Tuning a nanobody against an aldo/keto reductase

The starting design is a 121-residue nanobody, modelled with its CDR2 and CDR3 loops resting mostly on surface loops of an aldo/keto reductase. All structures and binding outcomes here are predictions, with no affinity measurements behind them.

Target sequence: MTCPPGGSLLVAGKTVSRLGLGTMRLAGPGNWGAPPDPAAALRLLRTAVGEGGVTHIDTADAYGPHTVEELIRRALHPYGDDLLVATKVGLIRPGPGVYEPLCRPAHLRHAVEASLRRLGCERLSLCYLHRVDAAVPLGDQLGALTDLRDEGKIAHIGLSRVSVEEIDRARALTPIAAVQNPMNLAQAHDEALEHCRRAHIPYVAYRPLGKGRLIGEGLPRVLGRLLDLGPHVALIPGTTREDHLLQLVRAARAARPAPPA

Starting nanobody: QVQLQESGGGLVQAGGSLRLSCAASGTIDDDDAVGWYRQAPGKEREFVAAIFWIDLTNYADSVKGRFTISRDNAKNTVYLQMNSLKPEDTAVYYCAVDEDGNFEYLEDVYWGQGTQVTVSS

This is the structural model for those sequences.
């Protein structure tokens, strides 16, 4: 019997572990190319979902690019009904360490259809707009994703790296199932955190531990404090090491959310 | 905690060269990303060059073939050799270190204070 690490949260129609796994680091240096050790990366993913009880895997077509989505298919397909695999589109990779928004409707459609093939699924459970493209009207970007949802290619739409104003503008156009923003205890003052709580939107904290340099005795307290930021919070720390993953899982199971204020 | 101090900027004629240095007060690990960004007046900070881990490099198209980034981890120092300088290269140049090794989240990067490079025509 395995308790979900960090507790449970409803995200994009699935009840998932509040400790998830971010997968950007699996692409190696510069977030560019194939995993340096593909066998270890496959084992990490399988251990997270298996022994670790993690049911929230976060990826993006920008990771690698593309190579992490392919790796996730290799490791985890066929996906269990309780597993949330979330991806992102709209951020292209001109080279190592370089990231460019591109959210023209034709590109977003192409990107979502390509992610479906790479992940081996007919519908993305959760697809984020990775970064708002300032060169494209927001209605056009979200309209493309909404059309894909109406076609059954996306179940739920999320937003990544957005302000309260952007969240509100997007919500006026379509339901938003999750918001993913950077959050760690050194900079725990994102206005979107409380805004999402009031709106009943899951808030997914990426890079919640930074590089993951925490020593074991401090880790349950740090995760507990992150989870205590609100009942709507999920965490997607990243790692390439199976032993570190299991430390995160144990710490998250030991951690306890503070009672609501 | 890494603190970064740039040096080597200044005024140079078009076609000239400068070598920027960035001294780090803490350890830069082999798997960190190190790089240079620049910001011209009234413009956003833009990517110039980076090394990811030991030997994967990338350069902005506008500087390819003219600029060379290097690092010396034993000295905790990052360099930018800038050749064939153009007036368009005029900017404040910032040293950057990303402990996640990818520069995806610039809000988590350690930044230097910047050094002015001015290229006169």
């Amino acid at each position: 019997m395995t308790c979900p690490p960090g507790g449970s949260l409803l995200v994009a129609g699935k009840t998932v572990s509040r400790l998830g796994l971010g997968t950007m680091r699996l692409a190696g240096p510069g977030n560019w190319g194939a995993p340096p050790d593909p066998a270890a990366a496959l084992r990490l993913l399988r251990t997270a979902v298996g022994e670790g009880g993690v049911t929230h895997i976060d990826t993006a077509d920008a990771y690698g690019p593309h190579t992490v989505e392919e790796l996730i298919r290799r490791a985890l397909h066929p996906y269990g009904d309780d597993l949330l695999v979330a991806t992102k589109v709209g951020l292209i990779r001109p080279g190592p360490g370089v990231y460019e928004p591109l959210c023209r409707p034709a590109h977003l459609r192409h990107a979502v259809e390509a992610s479906l093939r790479r992940l081996g699924c007919e519908r993305l459970s959760l697809c984020y707009l990775h970064r708002v493209d300032a060169a494209v009207p927001l209605g056009d970007q979200l309209g493309a994703l909404t059309d894909l949802r109406d076609e059954g290619k996306i179940a739920h739409i999320g937003l990544s790296r957005v302000s309260v104003e952007e969240i509100d503008r997007a919500r006026a156009l379509t339901p938003i199932a999750a918001v993913q923003n950077p959050m760690n205890l050194a900079q725990a003052h994102d206005e979107a955190l409380e805004h999402c709580r009031r709106a009943h939107i899951p808030y997914v904290a990426y890079r919640p531990l930074g590089k993951g340099r925490l020593i074991g005795e401090g880790l349950p307290r740090v995760l507990g404090r992150l989870l205590d930021l609100g009942p709507h919070v999920a965490l997607i720390p990243g790692t390439t090491r199976e032993d570190h993953l299991l430390q995160l899982v144990r710490a998250a199971r030991a951690a306890r959310p503070a009672p609501p204020a | 905690q890494v603190q970064l101090q740039e040096s080597g900027g200044g005024l140079v004629q078009a076609g000239g060269s400068l070598r920027l240095s960035c001294a780090a007060s803490g350890t830069i690990d082999d798997d960190d990303a190190v790089g240079w960004y620049r910001q011209a007046p009234g413009k956003e900070r833009e990517f110039v060059a980076a090394i990811f881990w030991i030997d994967l490099t990338n350069y902005a198209d506008s500087v390819k073939g003219r600029f060379t980034i290097s690092r010396d981890n034993a000295k905790n120092t990052v360099y930018l050799q800038m050749n064939s300088l153009k007036p368009e290269d005029t900017a404040v140049y910032y040293c950057a270190v990303d402990e996640d090794g990818n520069f995806e989240y610039l809000e988590d990067v350690y930044w230097g204070q910047g050094t002015q490079v001015t290229v006169s025509s």

Residues are numbered sequentially along each chain, not by an antibody scheme. In CDR2, F52, W53 and L56 lie against a proline- and glycine-rich patch around the target's P29 and P96. The acidic CDR3 forms salt bridges with the target's R25, R161, R207 and R213. Each candidate is made from the parent, the best design so far, and compared with it.

The first candidate is D31T/F52R. D31 has no steady contact, while F52 lies across the target's P29, G30, P96 and G97. The pair makes for a far worse predicted binder and is dropped. No reliable pose emerges. A charged arginine probably suits this patch less than a flat ring does, though the two swaps cannot be separated.

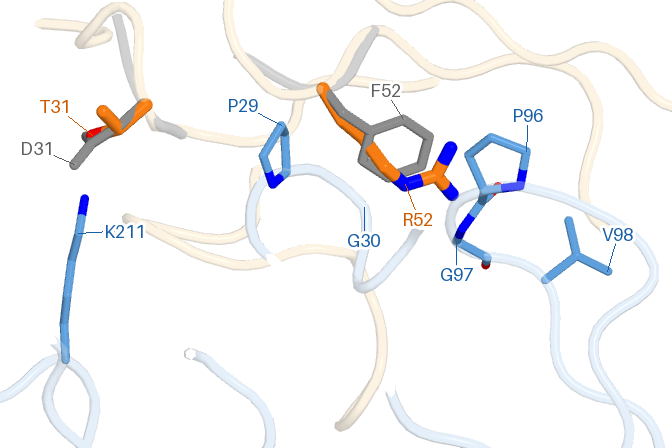
D31T/F52R overlaid on the parent's pose near target P29, G30, P96 and G97, with old side chains gray, new ones orange and target residues blue. In every panel, a dashed line is a polar contact in that particular model; the text goes by what most predictions agree on, which may be fewer bonds.

I54G removes a CDR2 side chain that has no lasting contact with the target. What follows is a predicted gain in binding, and this becomes the parent. G54 makes no steady contact either. Elsewhere, the binder's E107 now packs against the target's R161, and its G101 loses a backbone hydrogen bond to the target's G30. Glycine may ease the loop's turn, but the contacts do not explain the gain.

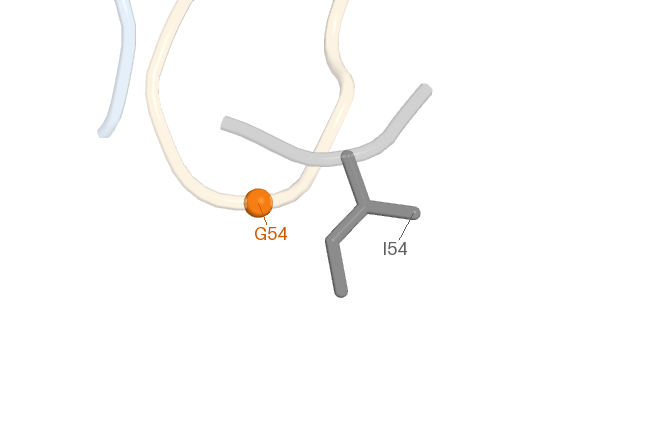
The I54G site, with no target residue close enough to draw.

F52P/F103I/D108Y changes the ring on the proline patch, a CDR3 phenylalanine that grazes the target's G97 and Y99, and an aspartate now paired with the target's R161. This form is predicted to perform far worse than the parent, and cannot be placed with confidence. Proline could both shrink the packing surface and distort CDR2, but any of the swaps may contribute.

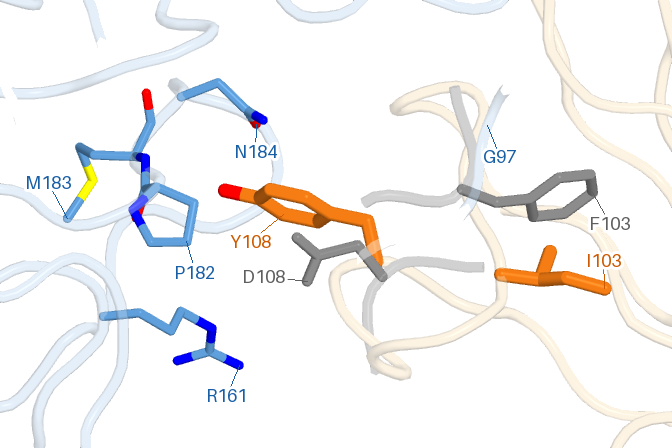
D108Y and F103I beside target G97, R161 and P182.

E99R reverses the charge of a CDR3 residue that packs against the target's K211. Benchmarked against the parent, it ranks lower for predicted binding and is set aside. R99 still leans on K211, and the binder's D31 gains a salt bridge to the target's R213, but its N102 loses a backbone hydrogen bond to the target's Y99. A positive charge is probably unwelcome among so many basic target residues.

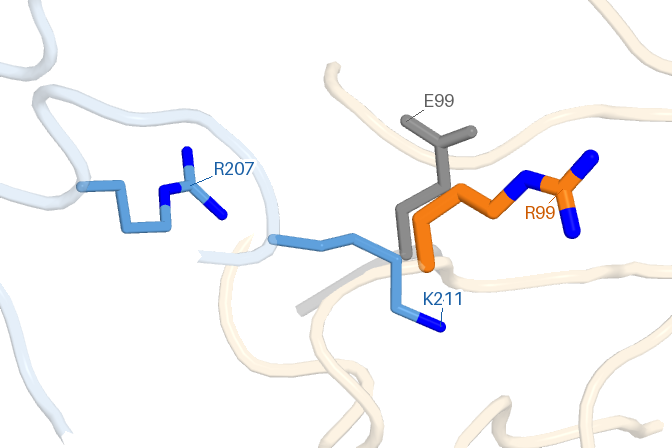
E99R with target R207 and K211.

L56W enlarges a CDR2 residue resting on the target's P29 and P96. In the model, this makes for an essentially unchanged binder, so the parent stays. W56 keeps those contacts and also reaches the target's G30 and W32. However, the binder's F52 slips off the target's P96 and G97, and its N58 loses a hydrogen bond to the P96 backbone. The larger ring seems to trade one set of contacts for another.

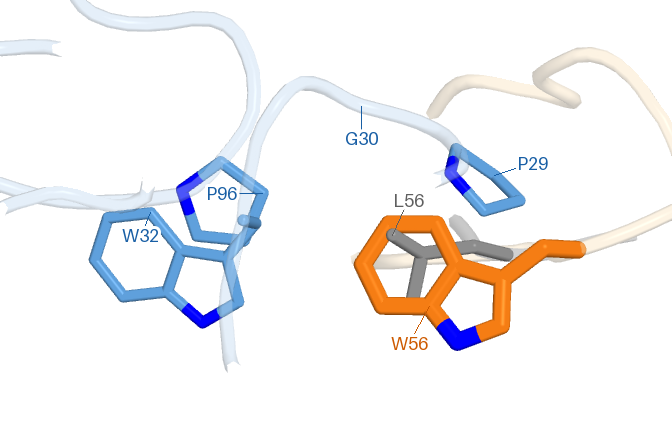
L56W among target P29, G30, W32 and P96.

D30S/D108L removes two acids, one with no steady contact and one bridging to the target's R161. The predicted result is stronger binding, and both swaps carry forward. S30 stays clear of the target, while L108 packs on the target's P182 and Q187, and the binder's Y105 also settles against P182. Nonpolar packing here may be worth more than an exposed salt bridge, although D30S could share the credit.

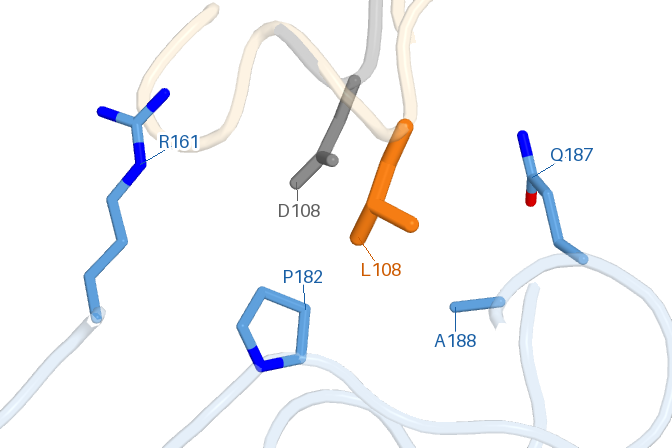
D108L near target R161, P182 and Q187.

Next comes N58G/E99R/N102D. N58 hydrogen-bonds to the target's P96 backbone. E99 now holds the target's K211 and forms a salt bridge with its R213, while N102 touches the target's M24 and Y99. This form performs far worse than the parent in the prediction. G58 only brushes P96, and R99 retains just the packing on K211. D102 keeps the old contacts and adds a salt bridge to the target's R207, which apparently cannot offset the losses.

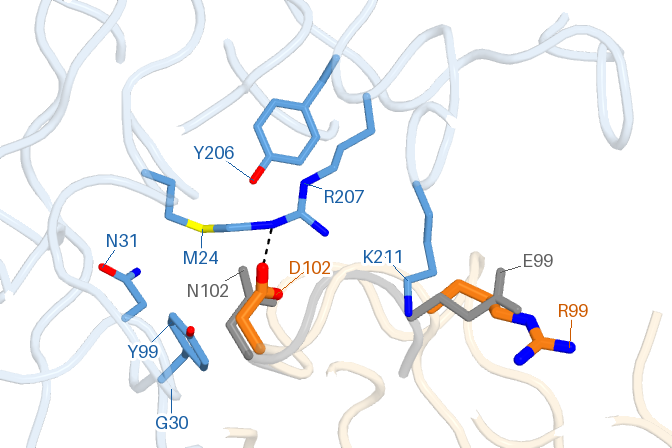
N102D and E99R with target M24, Y99, R207 and K211.

E99W/F103W puts tryptophan in place of both the glutamate beside the target's K211 and R213 and the phenylalanine skimming its G97 and Y99. The variant ranks far below the parent for predicted binding. With no dependable pose to inspect, crowding and the lost negative charge are only plausible explanations.

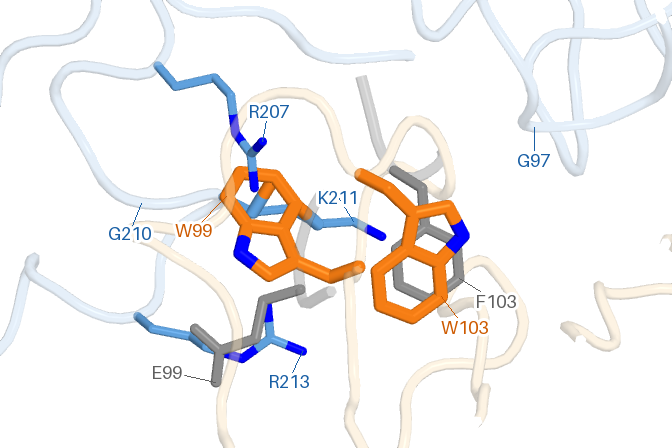
E99W/F103W near target G97, K211 and R213.

E99R/N102D again alters the binder's contacts with the target's K211, R213, M24 and Y99, this time leaving N58 intact. It makes for a far worse predicted binder. Both new side chains hardly reach the target, and the binder's D31 loses a salt bridge to K211. The pair is therefore costly even without N58G, and the earlier single swap makes E99R the likelier cause.

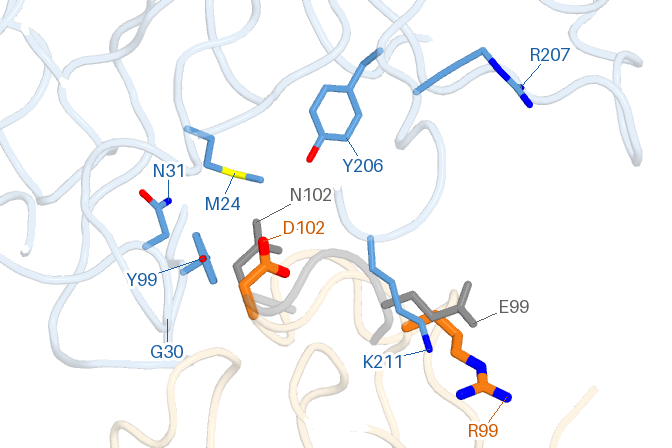
E99R/N102D beside target M24, Y99, R207 and K211.

L56A/E99R trims the leucine on the target's P29 and P96 and reverses the charge next to its K211 and R213. A large predicted impairment follows. A56 reaches only P29, while R99 packs on K211 without the glutamate's hydrogen bond or salt bridge. Reduced packing may add to the charge penalty, but L56A is not tested alone.

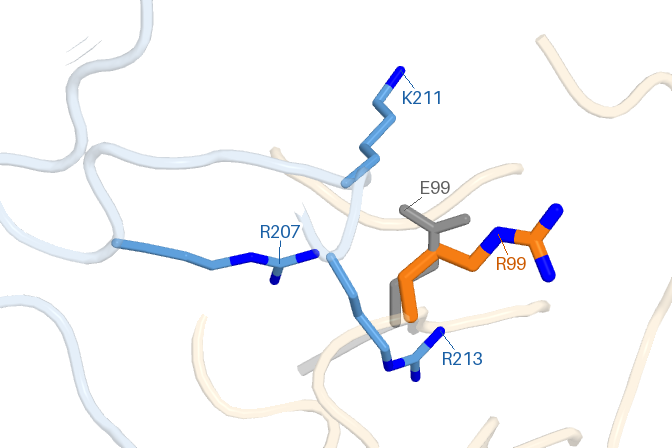
E99R near target R207, K211 and R213.

N102D/V109A/Y110L changes the asparagine on the target's M24 and Y99, a valine with no steady contact, and a tyrosine that grazes the target's Q187. This form is predicted to outperform the parent and replaces it. D102 hydrogen-bonds to the backbone of the target's G30 and N31 and keeps its own backbone bond to Y99, while A109 and L110 make no lasting contact. A carboxylate is a good acceptor for backbone amides, which may explain the gain. Yet N102D also appears in weaker candidates, alongside E99R, and is never isolated.

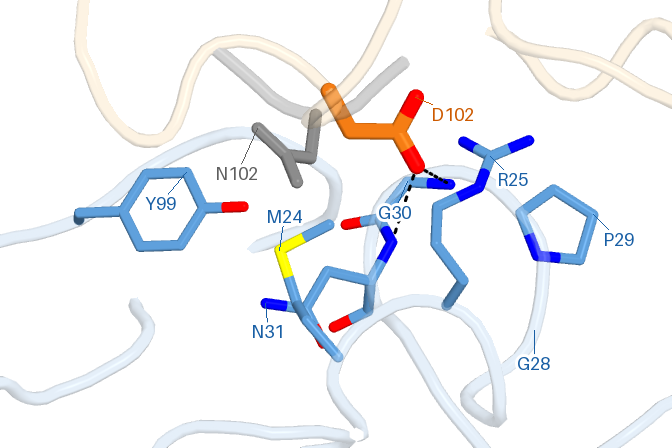
N102D with target M24, G30, N31 and Y99.

N58G/E99R/L108D alters residues that touch the target's P96, its K211, and its P182 and R207, respectively. Against the new parent, it ranks far lower for predicted binding. G58 loses contact and R99 scarcely meets K211. D108 regains the salt bridge to R161 but gives up the leucine's packing. The damage may well be spread over several sites.

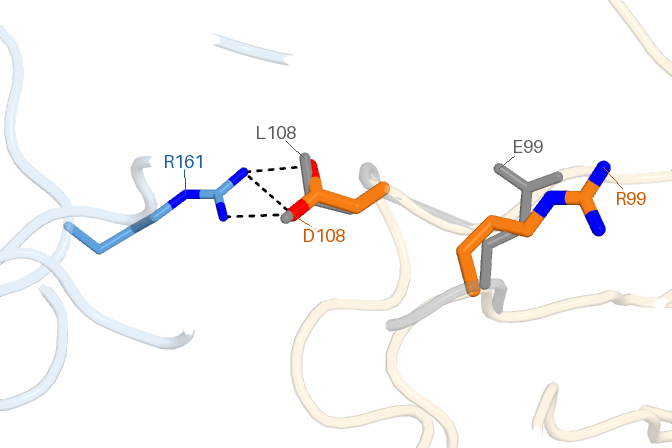
L108D and E99R near target R161, with the parent overlaid on the new pose.

D32M/Y105F/E107Q removes acids paired with the target's K211 and R161, along with the hydroxyl of a tyrosine packed on its R161, P182 and Y206. The combination makes for a much poorer predicted binder. F105 preserves the ring's packing, but M32 and Q107 only brush the target's R213 and R161, and the binder's D29 and D98 also lose salt bridges. Lost charge pairing seems a likelier cause than the missing hydroxyl.

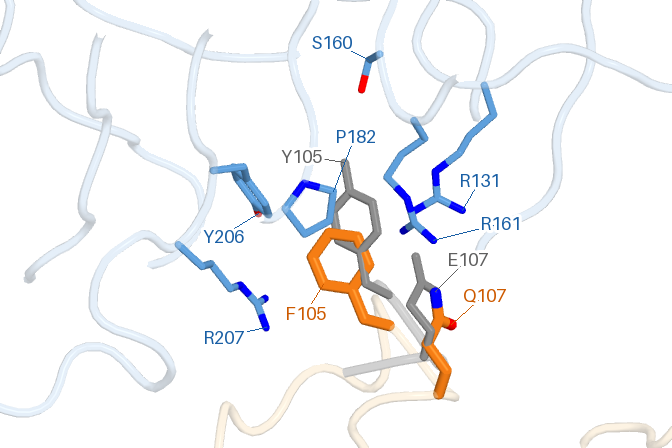
Y105F and E107Q with target R161, P182, Y206 and R207.

F52N/Y105V replaces two aromatic rings, one on the target's P29 and P96 patch and the other against its R161, P182 and Y206. What follows is a steep drop in predicted binding, and the parent stands. The model finds no convincing pose. Smaller side chains probably cannot cover these surfaces, though neither swap can be blamed alone.

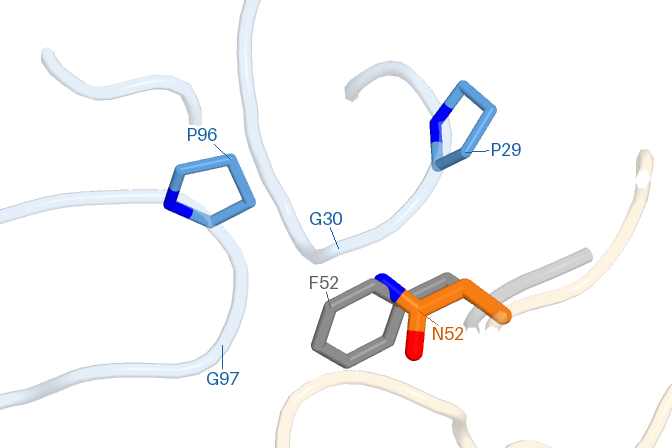
F52N overlaid on the parent's pose beside target P29, G30, P96 and G97.

The best design overall carries D30S/I54G/N102D/D108L/V109A/Y110L. It has a confidently modelled interface and is predicted to bind far better than the starting nanobody.

Final nanobody: QVQLQESGGGLVQAGGSLRLSCAASGTIDSDDAVGWYRQAPGKEREFVAAIFWGDLTNYADSVKGRFTISRDNAKNTVYLQMNSLKPEDTAVYYCAVDEDGDFEYLELALWGQGTQVTVSS

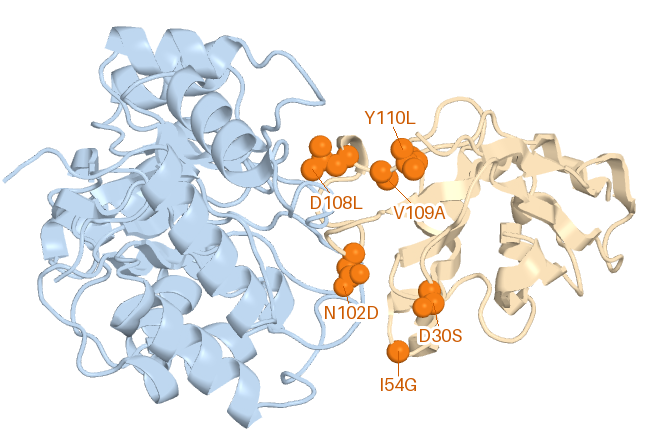
The final complex, with the target pale blue, the binder pale orange and side chains that differ from the start as orange spheres.

For this target, the predictions favor nonpolar packing combined with well-placed negative charge. The binder's F52, W53 and L56 cover the proline-rich patch, with N58 bonding to its backbone, while Y105 and L108 pack around the target's P182. Acids at binder positions 29, 32, 98, 100 and 107 pair with the target's K211, R207, R25 and R161. The binder's D102 accepts backbone hydrogen bonds, and its E104 bonds to the target's H130 and Y206. Away from the contacts, glycine is preferred over isoleucine at 54.

The predictions argue against arginine at binder position 99 and show no benefit from extra bulk at 56. They also caution against giving up the rings at 52 and 105 or the acids at 32 and 107, although that evidence comes only from combined swaps.